Client: The target is dUTPase from Paenibacillus ginsengarvi.

Target sequence: MSEVYTLKQLYEMQKELDVRIIKEKGLEGVDLLPNTVLALQVEVGELANEWRGFKHWSNDQSPRTKKIHSDRDAYLETNPLLEEYVDCLHFNLSLYRQLNLNISNYLHEDLSGDLTGLTEAFIHAFDWASKIYWATTTKRPSMAEKSLYRLTDVLLTIAKLLGFTRDQIAEAYIAKNKTNHDRQTNGY

Starting minibinder: MSKKEKKKIKLKFLLKRMKKSKKSYKRRIKAYKKKGNEDLAKLYYDHMIRQMKRFIRAMEKVLQ

Computed backbone of the complex, before any changes:
Amino acid sequence: MSEVYTLKQLYEMQKELDVRIIKEKGLEGVDLLPNTVLALQVEVGELANEWRGFKHWSNDQSPRTKKIHSDRDAYLETNPLLEEYVDCLHFNLSLYRQLNLNISNYLHEDLSGDLTGLTEAFIHAFDWASKIYWATTTKRPSMAEKSLYRLTDVLLTIAKLLGFTRDQIAEAYIAKNKTNHDRQTNGY
Amino acid sequence: MSKKEKKKIKLKFLLKRMKKSKKSYKRRIKAYKKKGNEDLAKLYYDHMIRQMKRFIRAMEKVLQ
Repeated sequence: MSEVYTLKQLYEMQKELDVRIIKEKGLEGVDLLPNTVLALQVEVGELANEWRGFKHWSNDQSPRTKKIHSDRDAYLETNPLLEEYVDCLHFNLSLYRQLNLNISNYLHEDLSGDLTGLTEAFIHAFDWASKIYWATTTKRPSMAEKSLYRLTDVLLTIAKLLGFTRDQIAEAYIAKNKTNHDRQTNGY
Repeated sequence: MSKKEKKKIKLKFLLKRMKKSKKSYKRRIKAYKKKGNEDLAKLYYDHMIRQMKRFIRAMEKVLQ
């Protein structure tokens, strides 16, 4: 069971989707890294919004883990929190391709012992994402690589703290990957 | 609208969604096989089967 879904396999799916989008949108040779970092930070914010635990001013701080769609397919349940996590993973994997890094060289470090909680983990995700951009604009490729590995550490730690299993993440990622391919076919 | 009519509408939409989703997954599986990515094709196929089972369970709930 543990070997069915690997980060490398998800990366290969992401690479194929990215290459398709680049070709179909005529983006060959365009530096997409700044947009990808920003998109990732937007999705980190959306993930925090579905988590809701930082909203100390609200009486409702419960994570949004269940949505029953109200249209005519209403009994197909989704998990909004997991969907936003997968959107973060999508852009995280795309950055490996854009920095020309071999994701098989990544070694996970679990940061849950070093963080006070999810709020700090989210803040670190924003910080490491920003450092990838600044490292590339200042022409420091070793720092960009380190920053991407730390961002990956933080995102996987967030998944652990949210209670997501590897299987849950992979299933949601594959479903999102299919949807993204459909959007390219249907003129997204 | 009657309970029977509501169930028929829900079943029709679930079946339509299931057929569309199956076609989409098969397209991706075929693409992976054409490129020689048999491991990714199998991964996508196994995922498709699990999603089709979700549709079947949803339709069974409507029929209860």

Consultant: All structures and outcomes here are computed, not measured.

Client: The first mutant carries K10R, F13Y, S24L and Y25W. Binder K10 grazes target R72 and Y75, F13 rests on R72, and S24 and Y25 lie against K178, with S24 hydrogen-bonding to D182.

Consultant: These mutations are predicted to destabilize the complex greatly, leaving no reliable binding geometry. Leucine cannot make serine's hydrogen bond, which may contribute.

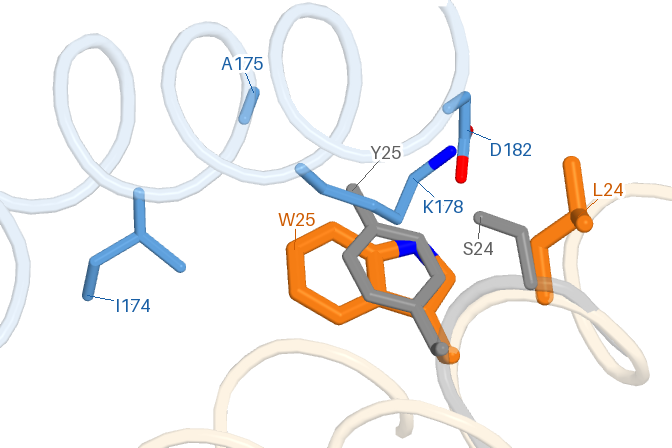
Binder Y25W and S24L near target K178 and D182, with old side chains gray, new ones orange and target residues blue. In every panel, a dashed line is a polar contact in that particular model; some don't hold up in repeat predictions, and the text doesn't count them.

Client: What about R17K and L43A? Binder R17 forms a salt bridge with target D73, and L43 touches Y5, Q9, M13 and I174.

Consultant: The pair is predicted to stabilize the complex and is carried forward. K17 keeps the bridge, A43 touches only target Y5, and binder D39 and A58 gain target Q9 and Y75, respectively. The smaller alanine may let its helix settle closer.

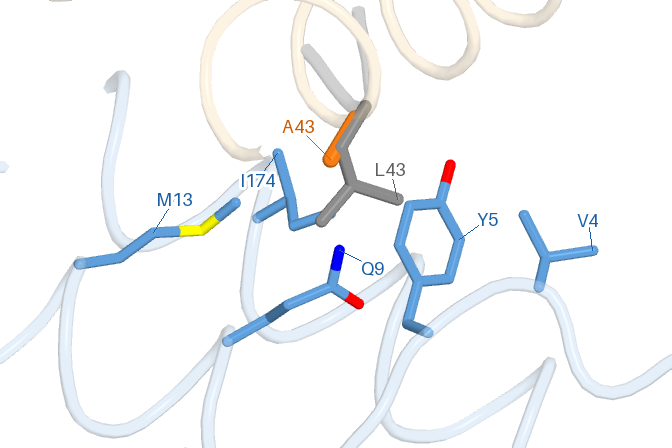
Binder L43A with target Y5, Q9, M13 and I174.

Client: And Y25F with R54L? Binder Y25 lies against target K178, and R54 hydrogen-bonds to the backbone of E77.

Consultant: Compared with the best design so far, this is predicted to destabilize the complex severely. No dependable pose emerges. Leucine cannot replace arginine's hydrogen bond, though losing the tyrosine hydroxyl could also matter.

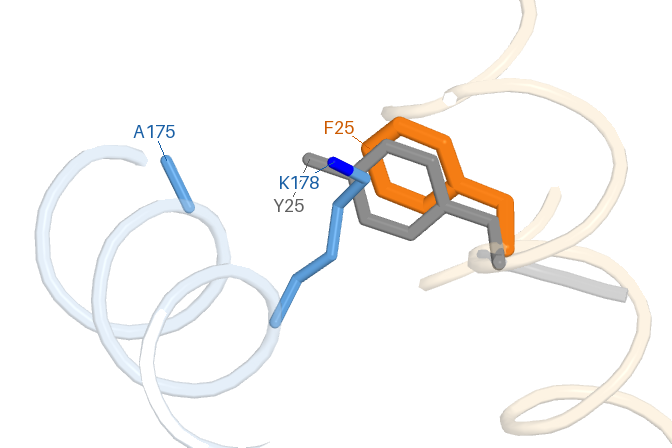
Binder Y25F beside target A175 and K178.

Client: Next are K10Q, Y25Q, R28T and K61M. Binder K10 brushes target D71, Y25 touches K178 and K61 touches Y75. R28 pairs with E16, rests on H181 and sits near the like-charged R20.

Consultant: Together they are predicted to destabilize the complex substantially. Q10 bonds to the target's D71 backbone and M61 still touches Y75, but Q25 and T28 only graze K178. Binder S24 and R27 both lose target D182, so a loosened grip there probably outweighs the new bonds.

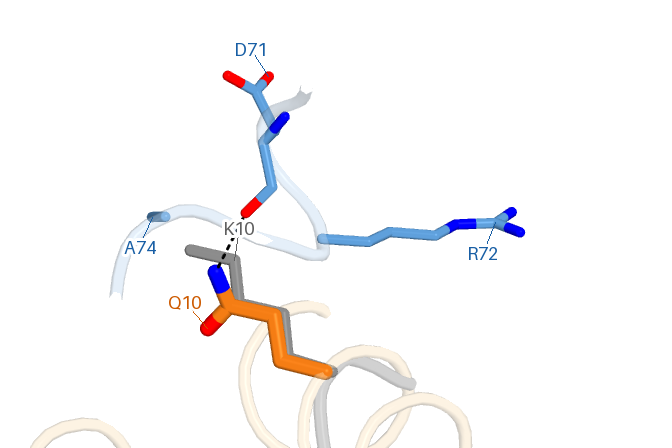
Binder K10Q near target D71, R72 and A74, with the old binder laid onto the new pose.

Client: How about K17V, R28Y, R50G and A58I? Binder K17 pairs with target D73, R28 with E16, and R50 with E171 while bonding to Y5. A58 touches Y75 and L76.

Consultant: This set is predicted to destabilize the complex sharply, and its placement is uncertain. Three salt bridges become impossible at once, and glycine may weaken the helix.

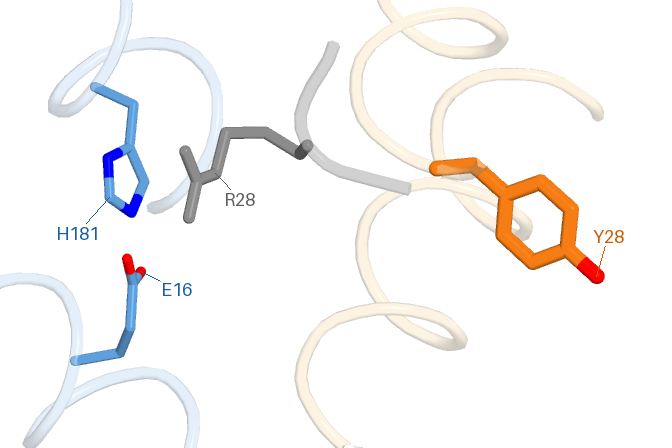
Binder R28Y near target E16 and H181, laid onto the earlier design's pose.

Client: Take F13Y, L40I and H47V. Binder F13 touches target R72 and D73, and L40 touches Q9, E12 and M13. H47 hydrogen-bonds to E171 and contacts I174 and A175.

Consultant: This mutant is predicted to stabilize the complex and becomes the best design so far. Y13 keeps target R72, I40 keeps E12 and M13, and V47 rests on E171 and I174. Binder R50 gains a bridge to target D167, while R28 loses E16 and D39 loses Q9. Valine may suit the greasy patch around I174 better than histidine, but no mutation is isolated.

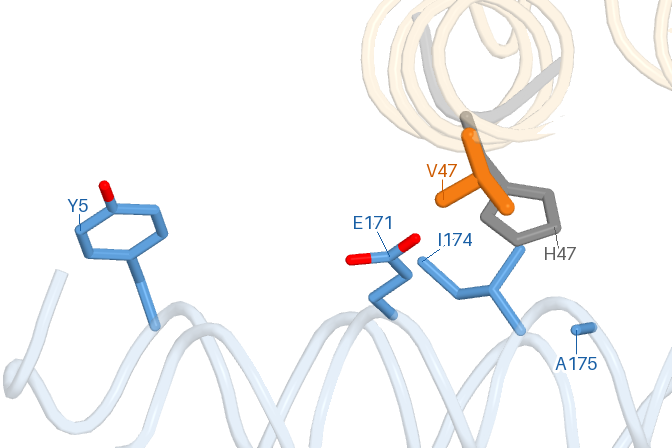
Binder H47V with target Y5, E171, I174 and A175.

Client: Then R28W, Y32F, N37K and R50A? Binder R28 lies on target K178 and H181, near R20, and Y32 touches E16. N37 has no lasting contact, while R50 bridges D167 and E171.

Consultant: The combination is predicted to stabilize the complex, so all four stay. W28 lies on target K178 and H181 and hydrogen-bonds to D182, while F32 touches E16 and H181. Binder K37 and K42 bridge to target E16 and E3, respectively, and A50 hardly makes contact. Aromatic packing, new bridges and less repulsion from target R20 plausibly repay the lost bridges. The earlier R28Y mutant cautions against crediting just any ring.

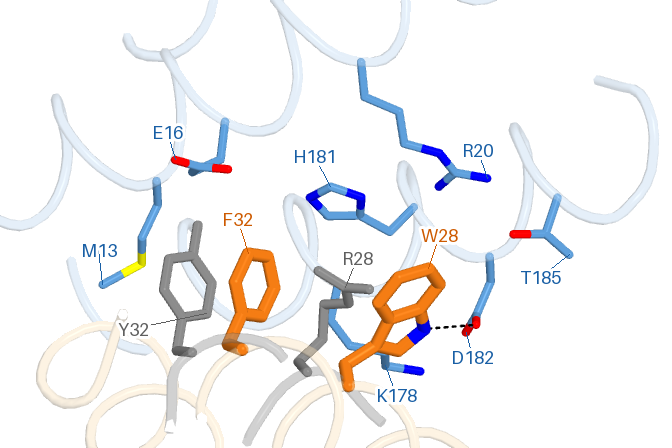
Binder R28W and Y32F with target E16, R20, K178, H181 and D182.

Client: What of A43W, Y44K, D46Q and F55L? Binder A43 now touches target Y5, M13 and I174. Y44 rests on I174 and K178, bonding to N177 and the K178 backbone. D46 bonds to Y5 near the like-charged E3, and F55 touches L76.

Consultant: They are predicted to destabilize the complex heavily, with no trustworthy pose. Tryptophan may crowd alanine's spot, and lysine puts a positive charge beside target K178.

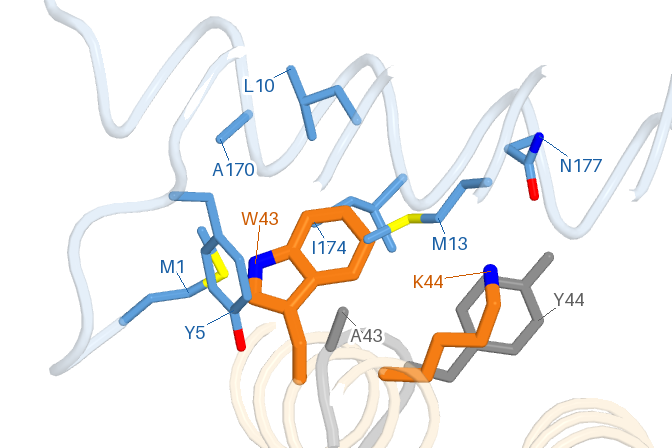
Binder A43W and Y44K near target Y5, M13, I174 and N177, laid onto the earlier design's pose.

Client: Suppose only A43L and Y44T change those same binder residues, which flank target I174.

Consultant: That is predicted to destabilize the complex greatly, leaving its arrangement unresolved. The starting design accommodates L43, so I suspect threonine, which is probably too short for tyrosine's bonds.

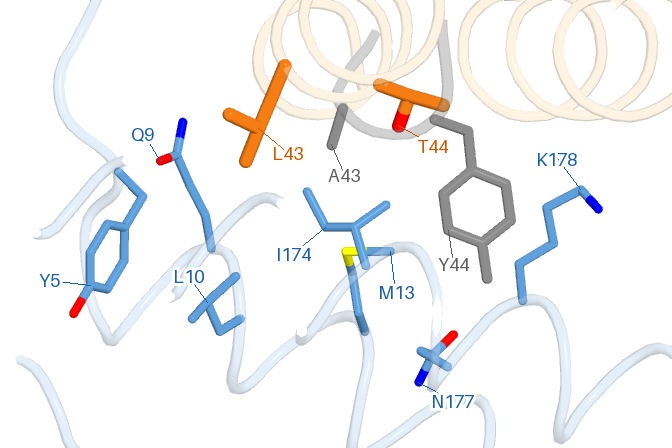
Binder A43L and Y44T with target M13, I174, N177 and K178.

Client: Consider W28E, K42Y and Y44Q. Binder W28 touches target K178, H181 and D182, K42 pairs with E3, and Y44 bonds to N177 and K178.

Consultant: The trio is predicted to destabilize the complex severely, and no convincing pose appears. Two interface rings and a bridging charge are removed, and glutamate may repel target D182.

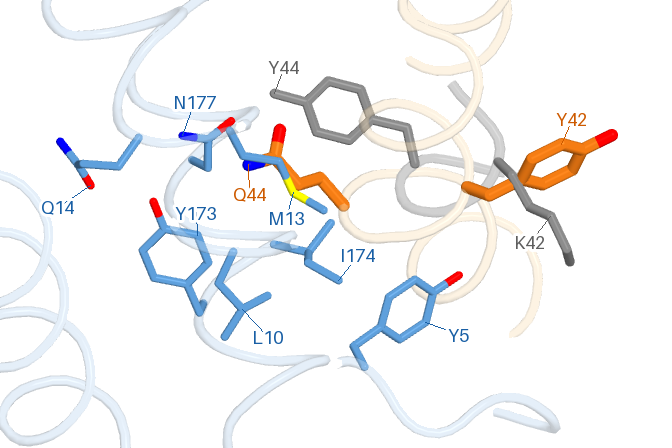
Binder Y44Q and K42Y near target Y5, I174 and N177, laid onto the earlier design's pose.

Client: And S24T, I40P, D46R and Q51M? Binder S24 hydrogen-bonds to target K178 and D182, D46 to Y5, and Q51 to E171. I40 touches M13 and E16.

Consultant: This mutant is predicted to destabilize the complex substantially, and where it sits is unclear. Proline may distort the second helix, and methionine cannot keep glutamine's bond.

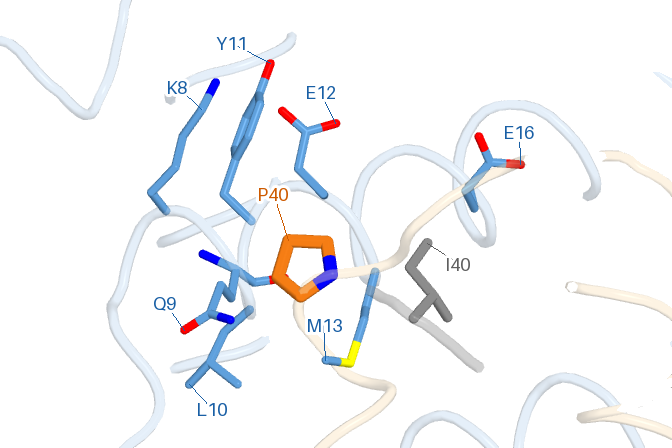
Binder I40P near target E12, M13 and E16, laid onto the earlier design's pose.

Client: Now K17R, R27E, Y44R and V47I. Binder K17 rests on target L76, R27 pairs with D182, Y44 lies on I174 and K178, and V47 touches E171, I174 and A175.

Consultant: Jointly these are predicted to destabilize the complex sharply, without a settled geometry. Charge is a plausible cause, since E27 would face the target's negative D182 and R44 its positive K178.

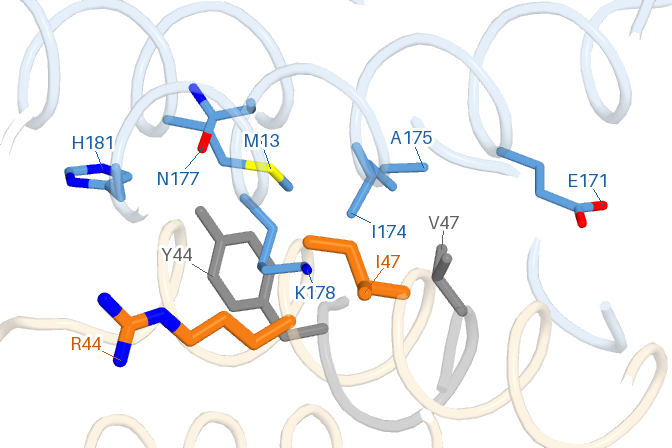
Binder Y44R and V47I near target E171, I174 and K178, laid onto the earlier design's pose.

Client: How do S24Y, K37E and A43T fare? Binder S24 bonds to target K178 and D182, K37 pairs with E16, and A43 touches Y5, M13 and I174.

Consultant: They are predicted to destabilize the complex greatly, giving no credible pose. E37 would repel target E16, and two small residues gain bulk where room may be scarce.

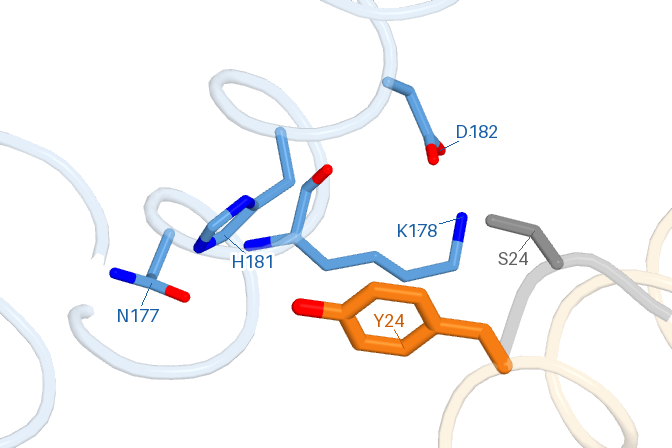
Binder S24Y with target K178, H181 and D182.

Client: What about L14E, Y25I, I40L and K42R? Binder L14 touches target A74 and L76, Y25 touches K178, I40 touches M13 and E16, and K42 pairs with E3.

Consultant: The set is predicted to destabilize the complex heavily, and the pose is unreliable. I40L and K42R are conservative, so a charge against target L76 or the loss of binder Y25 seems likelier to blame.

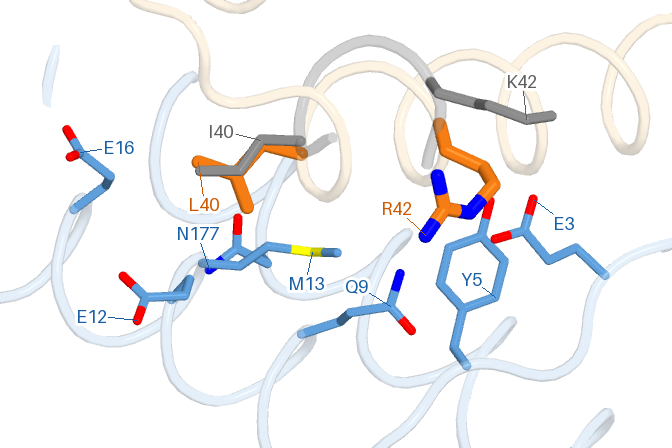
Binder I40L and K42R near target E3, M13 and E16, laid onto the earlier design's pose.

Client: And D39T with A43M? Binder D39 has no persistent contact, while A43 sits against target Y5, M13 and I174.

Consultant: This pair is predicted to destabilize the complex severely, with no clear placement. Methionine may fit poorly in alanine's space, though threonine could also weaken the helix.

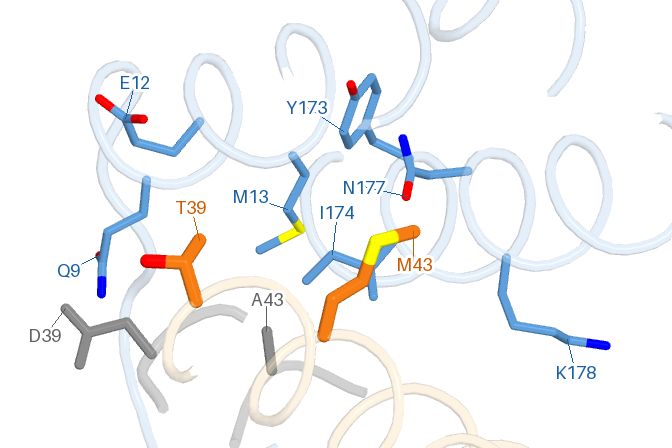
Binder A43M and D39T near target Q9, M13 and I174, laid onto the earlier design's pose.

Client: Which design is best overall?

Consultant: The one carrying F13Y, R17K, R28W, Y32F, N37K, L40I, L43A, H47V and R50A. Its modelled interface is confident, and it is predicted to stabilize the complex far more than the starting design does.

Final sequence: MSKKEKKKIKLKYLLKKMKKSKKSYKRWIKAFKKKGKEDIAKAYYDVMIAQMKRFIRAMEKVLQ

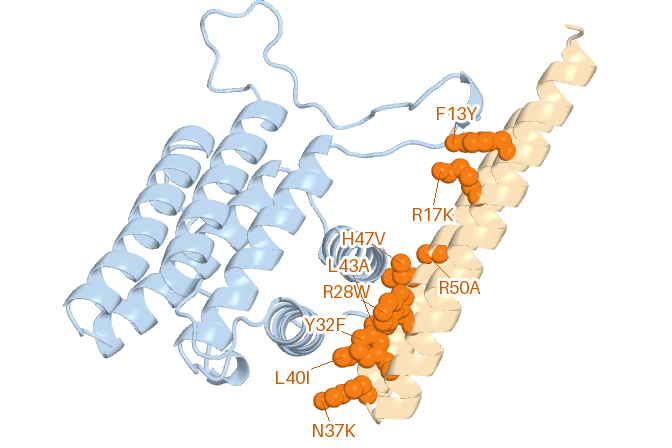
The final complex, with the target pale blue, the binder pale orange and side chains that differ from the start as orange spheres.

Client: What does this target want from a binder?

Consultant: The predictions favor aromatic residues at binder positions 25, 28, 32 and 44 along target I174, K178 and H181, particularly Y25 and Y44, with a small hydrogen-bonding S24 nearby. They favor compact nonpolar I40, A43 and V47 against target M13 and I174, and L14 and F55 on target L76. Positive binder residues R27, K35, K37 and K42 complement target D182, E16 and E3, while R54 bonds to the target's E77 backbone.

They disfavor extra bulk at binder 24 or 43, replacing Y25 or Y44, acids at 14, 27, 28 or 37, and proline at 40. Every mutant combines mutations, so these preferences for single positions remain inferences.